The starting design was a 121-residue nanobody directed at a DUF397 domain-containing protein from Actinomycetes. It sat with all three binding loops, CDR1 to CDR3, against a largely helical face. Nothing was measured in a lab: every structure and outcome here was computed.

Target sequence: MATTAKYRPHARGWFTSSRSNNGNQCVEVRFDGDAVLIRDSKYRRNPANRPDEEPVITVTAREWTVFIDSLTERGPATSVLTVHTAEDGHIRLGHGATTLVYTPQEWAAFRAGAIVGEFDRIALPA

Starting nanobody: EVQLVESGGGLVQAGGSLRLSCAASGRTSSILLVGWFRQAPGKERTFVARIIVVNGRTYYADSVKGRFTISRDNAKNTVYLQMNSLKPEDTAIYYCAADLYSNVYGDYQYWGQGTQVTVSS

Structure prediction before any mutation:
């Protein structure tokens, strides 16, 4: 049985929460077929960082839906994405061996966007 | 800072209706969502309903779906909880709470003082 996954049509490439639009300090997300990619805009601001070593979290569309539902309290679910608050208040988003670190402000913008539905993978009507 | 004041509680017969109000003041443009919670005597506080301010999307606890409606008057910065077909099990102190765009950790940051709802049989 084929089930249409939730997704939202976006322009190709990376996007952020509308609360992050005025800066380059943000959680960046890309929908790519069955995959969802997450990265940190701060990585590319340091010219010493190598582009081919940029940490990128990749999860499936289903894993993303579970994560967004958990983050927005639409249902109790454990996700393969882990969220931990560090002692300094920064938020660590983990998947496997990859960890992305966000400031409280970056994470707040992402969380608000998730709550209002900006990161939902919503199936389009036929 | 945000302040929340609930009103509209009282004593009502089973099957009756009440409308609760949650008036917000202060930095109300910073509010992302407003929730209603309730706490019966000797029980933990539980979720009732929430409304997302910017888009009006609502969520309800299963125990109140079809009987309670959360809504918002944008002009007055007031959120309402219309409670119909009330049952004795709905007896509780009802609290409204606000969650802000700046919130990182997901806990509601501002709470009202609560309003008592008592449903008699």
């Amino acid at each position: 049985m084929a089930t249409t996954a939730k997704y939202r049509p976006h322009a190709r490439g990376w996007f952020t929460s509308s609360r992050s639009n005025n800066g380059n300090q943000c959680v960046e997300v890309r929908f790519d077929g069955d995959a969802v990619l997450i990265r940190d805009s701060k990585y590319r601001r340091n010219p010493a960082n190598r582009p081919d070593e940029e940490p990128v979290i990749t999860v499936t569309a289903r894993e993303w839906t579970v994560f967004i539902d958990s983050l927005t309290e639409r249902g109790p679910a454990t996700s393969v994405l882990t969220v931990h608050t560090a002692e300094d208040g920064h938020i660590r988003l983990g998947h496997g061996a990859t960890t992305l670190v966000y400031t409280p402000q970056e994470w707040a913008a992402f969380r608000a966007g998730a709550i209002v539905g900006e990161f939902d993978r919503i199936a389009l009507p036929a | 800072e945000v302040q929340l004041v609930e009103s509209g509680g009282g004593l009502v017969q089973a099957g009756g209706s009440l409308r609760l109000s949650c008036a917000a003041s202060g930095r109300t443009s910073s509010i992302l969502l407003v929730g209603w919670f309730r706490q019966a005597p000797g029980k933990e506080r539980t979720f009732v309903a929430r409304i997302i301010v910017v888009n009006g999307r609502t969520y309800y606890a299963d125990s109140v779906k079809g009987r309670f409606t959360i809504s918002r008057d944008n002009a007055k910065n007031t959120v309402y909880l219309q409670m119909n077909s009330l049952k004795p099990e709905d007896t509780a102190i009802y609290y409204c709470a606000a969650d802000l765009y700046s919130n990182v950790y997901g806990d509601y940051q501002y709470w009202g003082q609560g309003t008592q709802v008592t449903v008699s049989s």

Numbering runs sequentially along each chain, not by an antibody scheme. Swapped residues always belong to the binder.

From CDR1 and CDR2, Leu32, Leu33, Ile52 and Val54 covered a hydrophobic patch formed by the target's Ala112, Ile115 and Val116. In CDR3, Tyr101 lay against the target's Arg19 and Ala112, and Val104 against its Ile91, Pro104 and Trp107. The binder's Arg50, Arg57 and Asp99 formed salt bridges with the target's Glu73, Asp120 and Arg111, respectively. This was the first working design.

## Design 1

The model suggested that glutamine in place of Leu32, with threonine in place of Asp99, left affinity far lower. No reliable pose emerged. Leu32 had covered the target's Ala112 and Ile115, and Asp99 had paired with its Arg111. Either the added polarity or the lost charge could have been responsible.

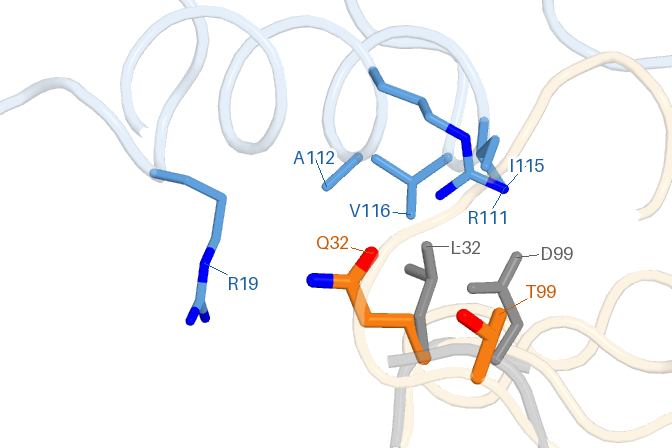
Gln32 and Thr99 overlaid on the earlier pose near the target's Arg111, Ala112 and Ile115, with old side chains gray, new ones orange and target residues blue. Dashes in these pictures mark polar contacts in a single prediction; the discussion ignores those that don't recur across predictions.

## Design 2

In a word, the prediction for tyrosine in place of Arg50 and alanine in place of Asn103 was worse, and by a wide margin. The model could not place the binder confidently. Asn103 had only grazed the target, so losing Arg50's salt bridge to the target's Glu73 seemed the likelier cause.

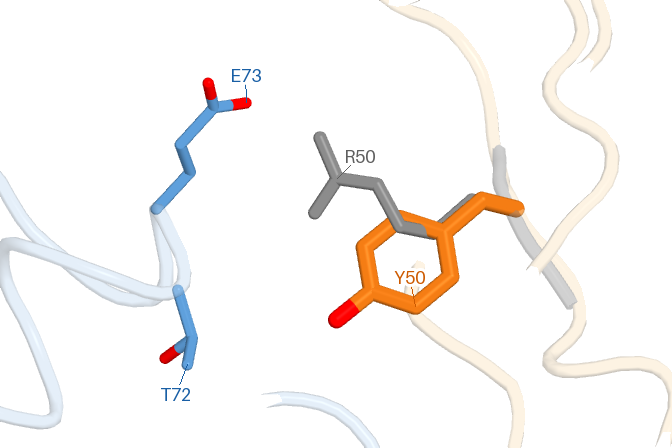
Tyr50 overlaid on the earlier pose beside the target's Thr72 and Glu73.

## Design 3

With arginine in place of Tyr59 and lysine in place of Tyr101, predicted binding deteriorated sharply. The pose became uncertain. The tyrosines had rested against the target's Arg74 and Arg19, respectively, so both swaps put positive charge where it might be repelled.

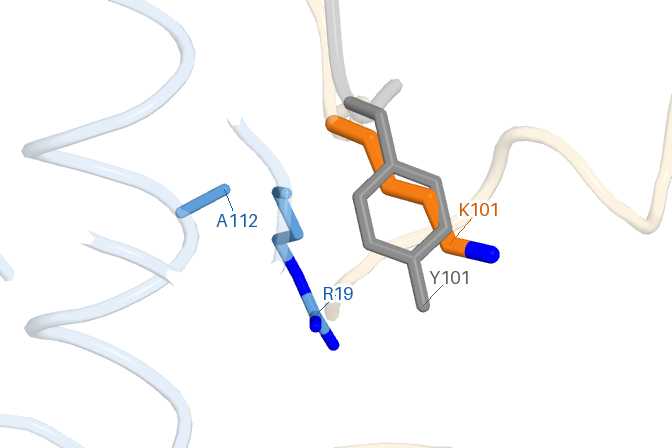
Lysine in place of Tyr101, with the target's Arg19 and Ala112.

## Design 4

For lysine in place of Tyr105 and serine in place of Gly106, the computed direction of binding was upward. Position 105 traded packing on the target's Thr85 for a hydrogen bond from its own backbone to the target's Arg111. Ser106, like the glycine, made only glancing contacts, while Val104 gained the target's Ala108. The loop may simply have settled better. This became the working design.

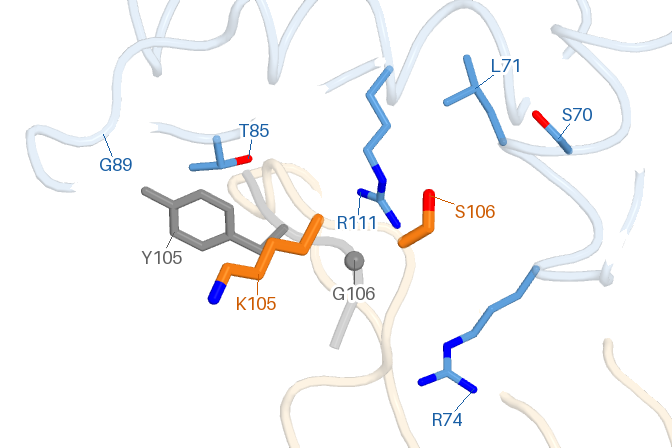
Lys105 and Ser106 among the target's Ser70, Leu71, Thr85 and Arg111.

## Design 5

The variant with tryptophan in place of Tyr101 and isoleucine in place of Tyr108 probably stayed level with the working design in predicted affinity. The larger ring kept the target's Arg19 and Ala112 and reached its Val116, while position 108 had no steady contact either way. Elsewhere, Ser106 gained a hydrogen bond to the target's Arg111, but Val104 lost the target's Trp107 and Arg50 neared its like-charged Arg74. Gains and losses may have cancelled, and neither swap was kept.

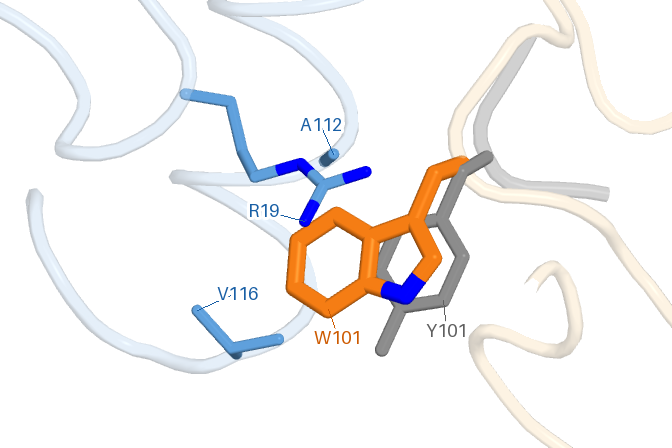
Trp101 with the target's Arg19, Ala112 and Val116.

## Design 6

The model suggested that serine in place of Arg50, with glutamine in place of Val104, left affinity far below the working design's. It found no dependable pose. Arg50 had by now been hydrogen-bonding to the backbone of the target's Thr72, probably beyond a serine's reach. Glutamine also brought a polar amide to the target's nonpolar Pro104, Trp107 and Ala108.

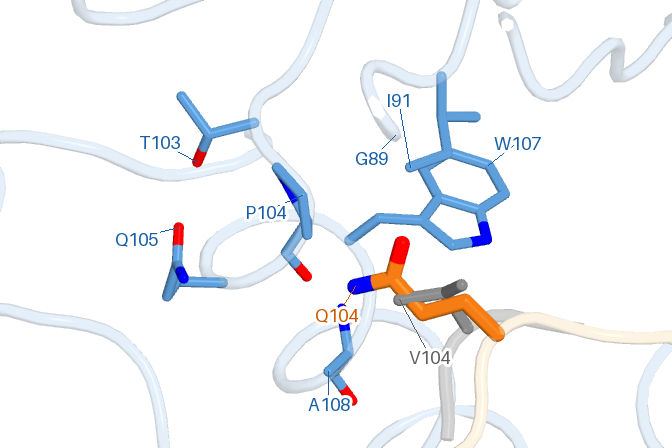
Gln104 overlaid on the earlier pose near the target's Pro104, Trp107 and Ala108.

## Design 7

Aspartate in place of Asn103 and isoleucine in place of Val104 were, in short, predicted to be much worse. The binder had no convincing placement. Asn103 had packed on the target's Arg111 and hydrogen-bonded to it through the backbone. An acid might seem welcome there, so the contacts offered no clear explanation, though isoleucine may have crowded the valine's niche.

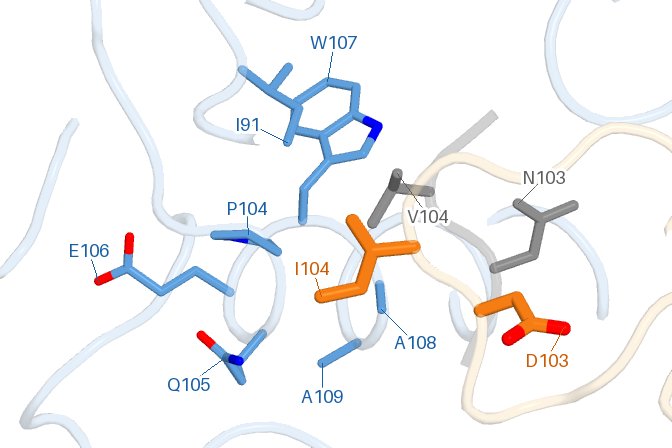
Asp103 and Ile104 overlaid on the earlier pose near the target's Pro104, Trp107 and Ala108.

## Design 8

With glycine in place of Lys105 and asparagine in place of Ser106, modelled binding persisted essentially unchanged. Glycine preserved the hydrogen bond to the target's Arg111, which needed only backbone. Asn106 added a backbone hydrogen bond to the target's Arg74, without evident net benefit. The working design kept its lysine and serine.

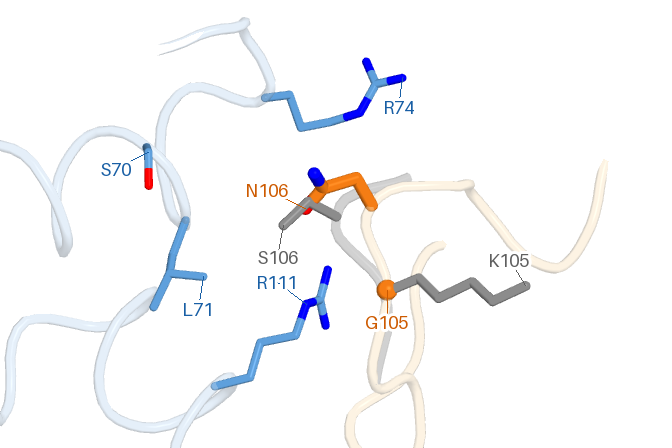
Gly105 and Asn106 with the target's Ser70, Leu71, Arg74 and Arg111.

## Design 9

For isoleucine in place of Leu33 and glycine in place of Leu100, predicted binding went steeply downward. No trustworthy pose remained. Leu33 had rested on the target's Ile115, where a differently branched side chain might fit poorly. Leu100 had hardly met the target, but glycine could have loosened CDR3.

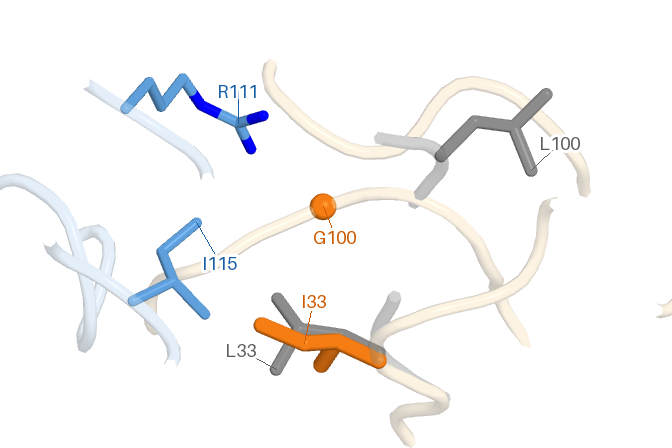
Ile33 and Gly100 overlaid on the earlier pose beside the target's Arg111 and Ile115.

## Design 10

The variant with phenylalanine in place of Tyr101 and glutamate in place of Asp107 was expected to bind about as well as the working design. Phenylalanine still packed on the target's Arg19 and Ala112, suggesting that the hydroxyl was dispensable. Position 107 lost only a faint contact with the target's Arg111. Neither swap was carried forward.

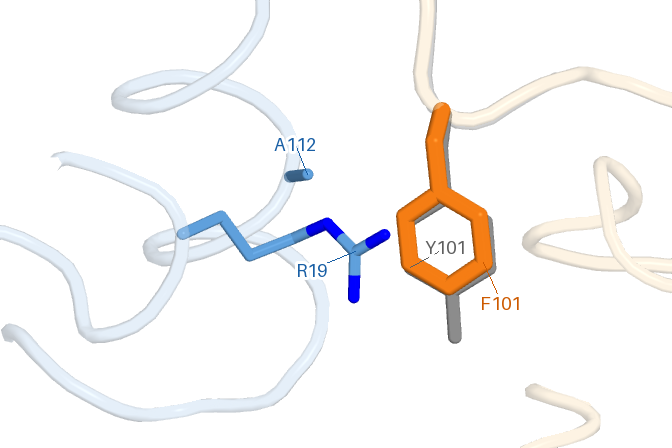
Phe101 with the target's Arg19 and Ala112.

## Design 11

The model suggested that phenylalanine in place of Leu33, with isoleucine in place of Val54, left affinity much lower. The pose was unresolved. The original residues had packed on the target's Ile115 and Val116, respectively. Both replacements were hydrophobic but larger, hinting at limited room.

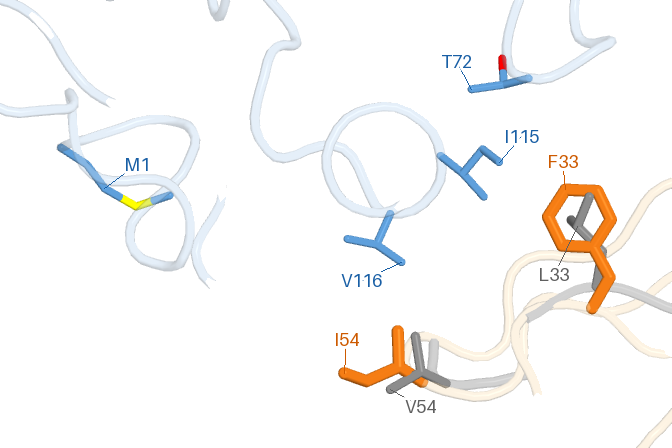
Phe33 and Ile54 with the target's Ile115 and Val116.

## Design 12

The one-word forecast for arginine in place of Ile52 and isoleucine in place of Val104 was worse, and greatly so. The model settled on no firm pose. Arginine put a charge where Ile52 had covered the target's hydrophobic Ile115. Ile104 had now appeared in two poor designs, though never alone, so its part remained unproven.

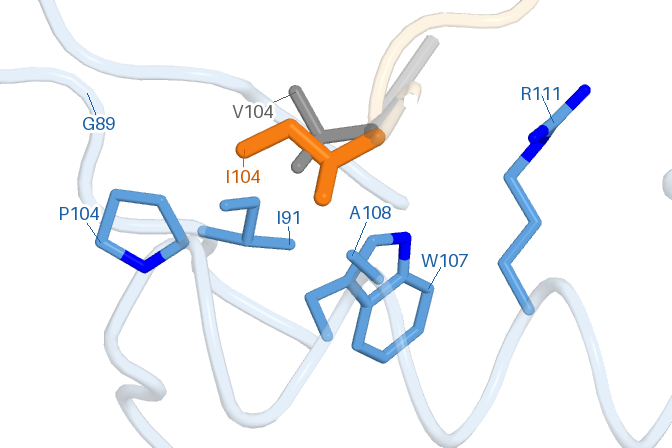
Ile104 overlaid on the earlier pose near the target's Ile91, Pro104, Trp107 and Ala108.

## Design 13

With tryptophan in place of Ile52 and lysine in place of Tyr59, computed binding deteriorated severely. The placement was unreliable. Tyr59 had no steady contact in the working design, so suspicion fell more on the bulky ring replacing Ile52 against the target's Ile115.

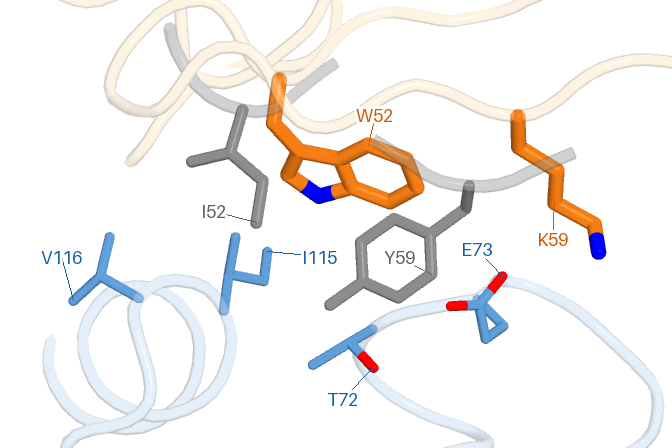
Trp52 and Lys59 with the target's Thr72, Glu73, Ile115 and Val116.

## Design 14

For isoleucine in place of Leu32 and glutamate in place of Leu100, the predicted direction was downward. Ile32 kept the target's Ala112 and Ile115 and added Val116, while Glu100, like the leucine, merely brushed its Arg111. These contacts did not explain the decline, a reminder that touching more need not mean fitting better.

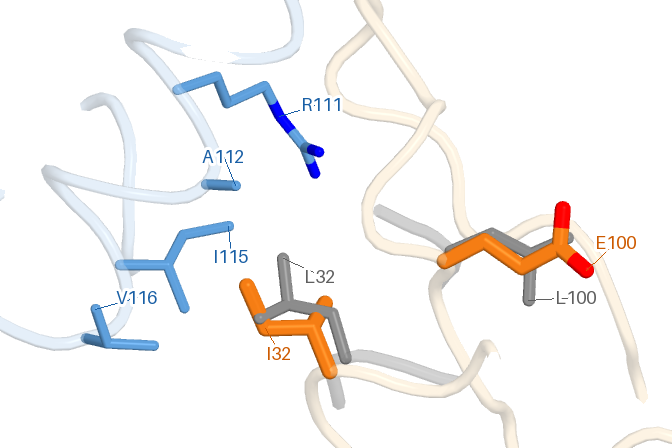
Ile32 and Glu100 with the target's Arg111, Ala112, Ile115 and Val116.

## Design 15

The variant with tyrosine in place of Leu32 and alanine in place of Asp99 probably sank far below the working design in predicted affinity. No credible pose was found. Tyrosine may have been too large against the target's Ala112 and Ile115, and alanine could not form the salt bridge to its Arg111. As in Design 1, the two effects were inseparable.

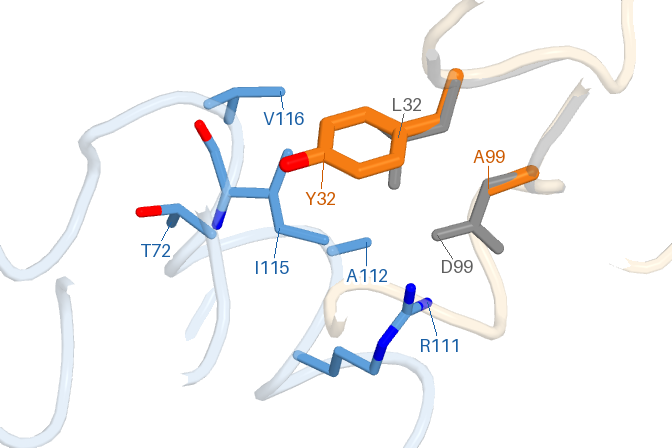
Tyr32 and Ala99 overlaid on the earlier pose near the target's Arg111, Ala112 and Ile115.

## Design 16

The model suggested that aspartate in place of Val54, with asparagine in place of Ser106, left affinity higher than before. Position 54 eased away from the target's Val116. Where serine had made glancing contacts, Asn106 hydrogen-bonded to the backbone of the target's Ser70 and packed on its Leu71 and Arg74. That extra reach was a plausible source of the gain, but Asn106 had brought no net benefit alongside Gly105, so context or Asp54 may have mattered. This became the working design.

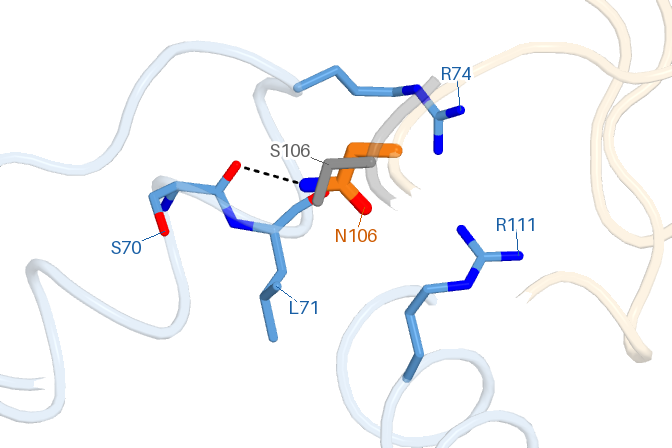
Asn106 with the target's Ser70, Leu71, Arg74 and Arg111.

## Design 17

In a word, the prediction for glutamate in place of Asp99 and valine in place of Asp107 was better. Asp99 had come to bridge the target's Arg74 and Arg111, and glutamate held both. Position 107 lost its backbone hydrogen bond to the target's Arg74 and had no steady contact left.

Elsewhere, Asp54 packed on the target's Val116, Lys105 reached its Thr85, and Asn106 hydrogen-bonded to its Arg111. Arg50 lost a salt bridge to the target's Glu73, while Leu100 and Asn103 each lost a contact with its Arg111. The longer acid may have let the loop reseat, though neither swap was tested alone. Both were kept.

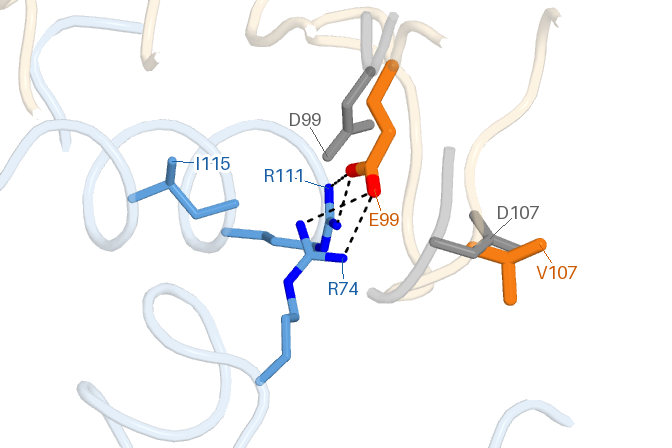
Glu99 and Val107 with the target's Arg74, Arg111 and Ile115.

## The resulting nanobody

Design 17 was the best overall, with a confidently modelled interface and far better predicted binding than the start. It carried Asp54, Glu99, Lys105, Asn106 and Val107.

Final nanobody: EVQLVESGGGLVQAGGSLRLSCAASGRTSSILLVGWFRQAPGKERTFVARIIVDNGRTYYADSVKGRFTISRDNAKNTVYLQMNSLKPEDTAIYYCAAELYSNVKNVYQYWGQGTQVTVSS

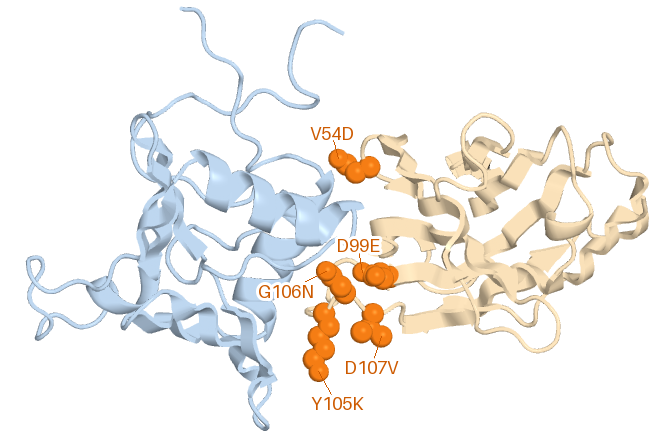
The whole final complex, target pale blue and binder pale orange, with side chains that differ from the start as orange spheres.

## What this target wants

Because swaps came in pairs, these preferences are inferences. The predictions favored medium-sized aliphatic side chains over the target's Ala112, Ile115 and Val116, namely the binder's Leu32, Leu33 and Ile52, and a compact valine at 104 against the target's Ile91, Pro104, Trp107 and Ala108.

They also favored an acid at binder position 99 to engage the target's Arg74 and Arg111, and an aromatic ring at 101 against its Arg19 and Ala112. Backbone hydrogen bonds from 103 and 105 helped hold the target's Arg111, with asparagine at 106 reaching its Ser70. In CDR2, arginine at 50 was worth retaining. Asn55 and Arg57, never varied, held the target's Val116 backbone and Asp120.

Binder positions 54, 105, 107 and 108 accepted quite different side chains in some pairings. The predictions argued against removing the acid at 99, placing positive charge at 59 or 101, and changing the size, branching or polarity of 32, 33, 52 or 104.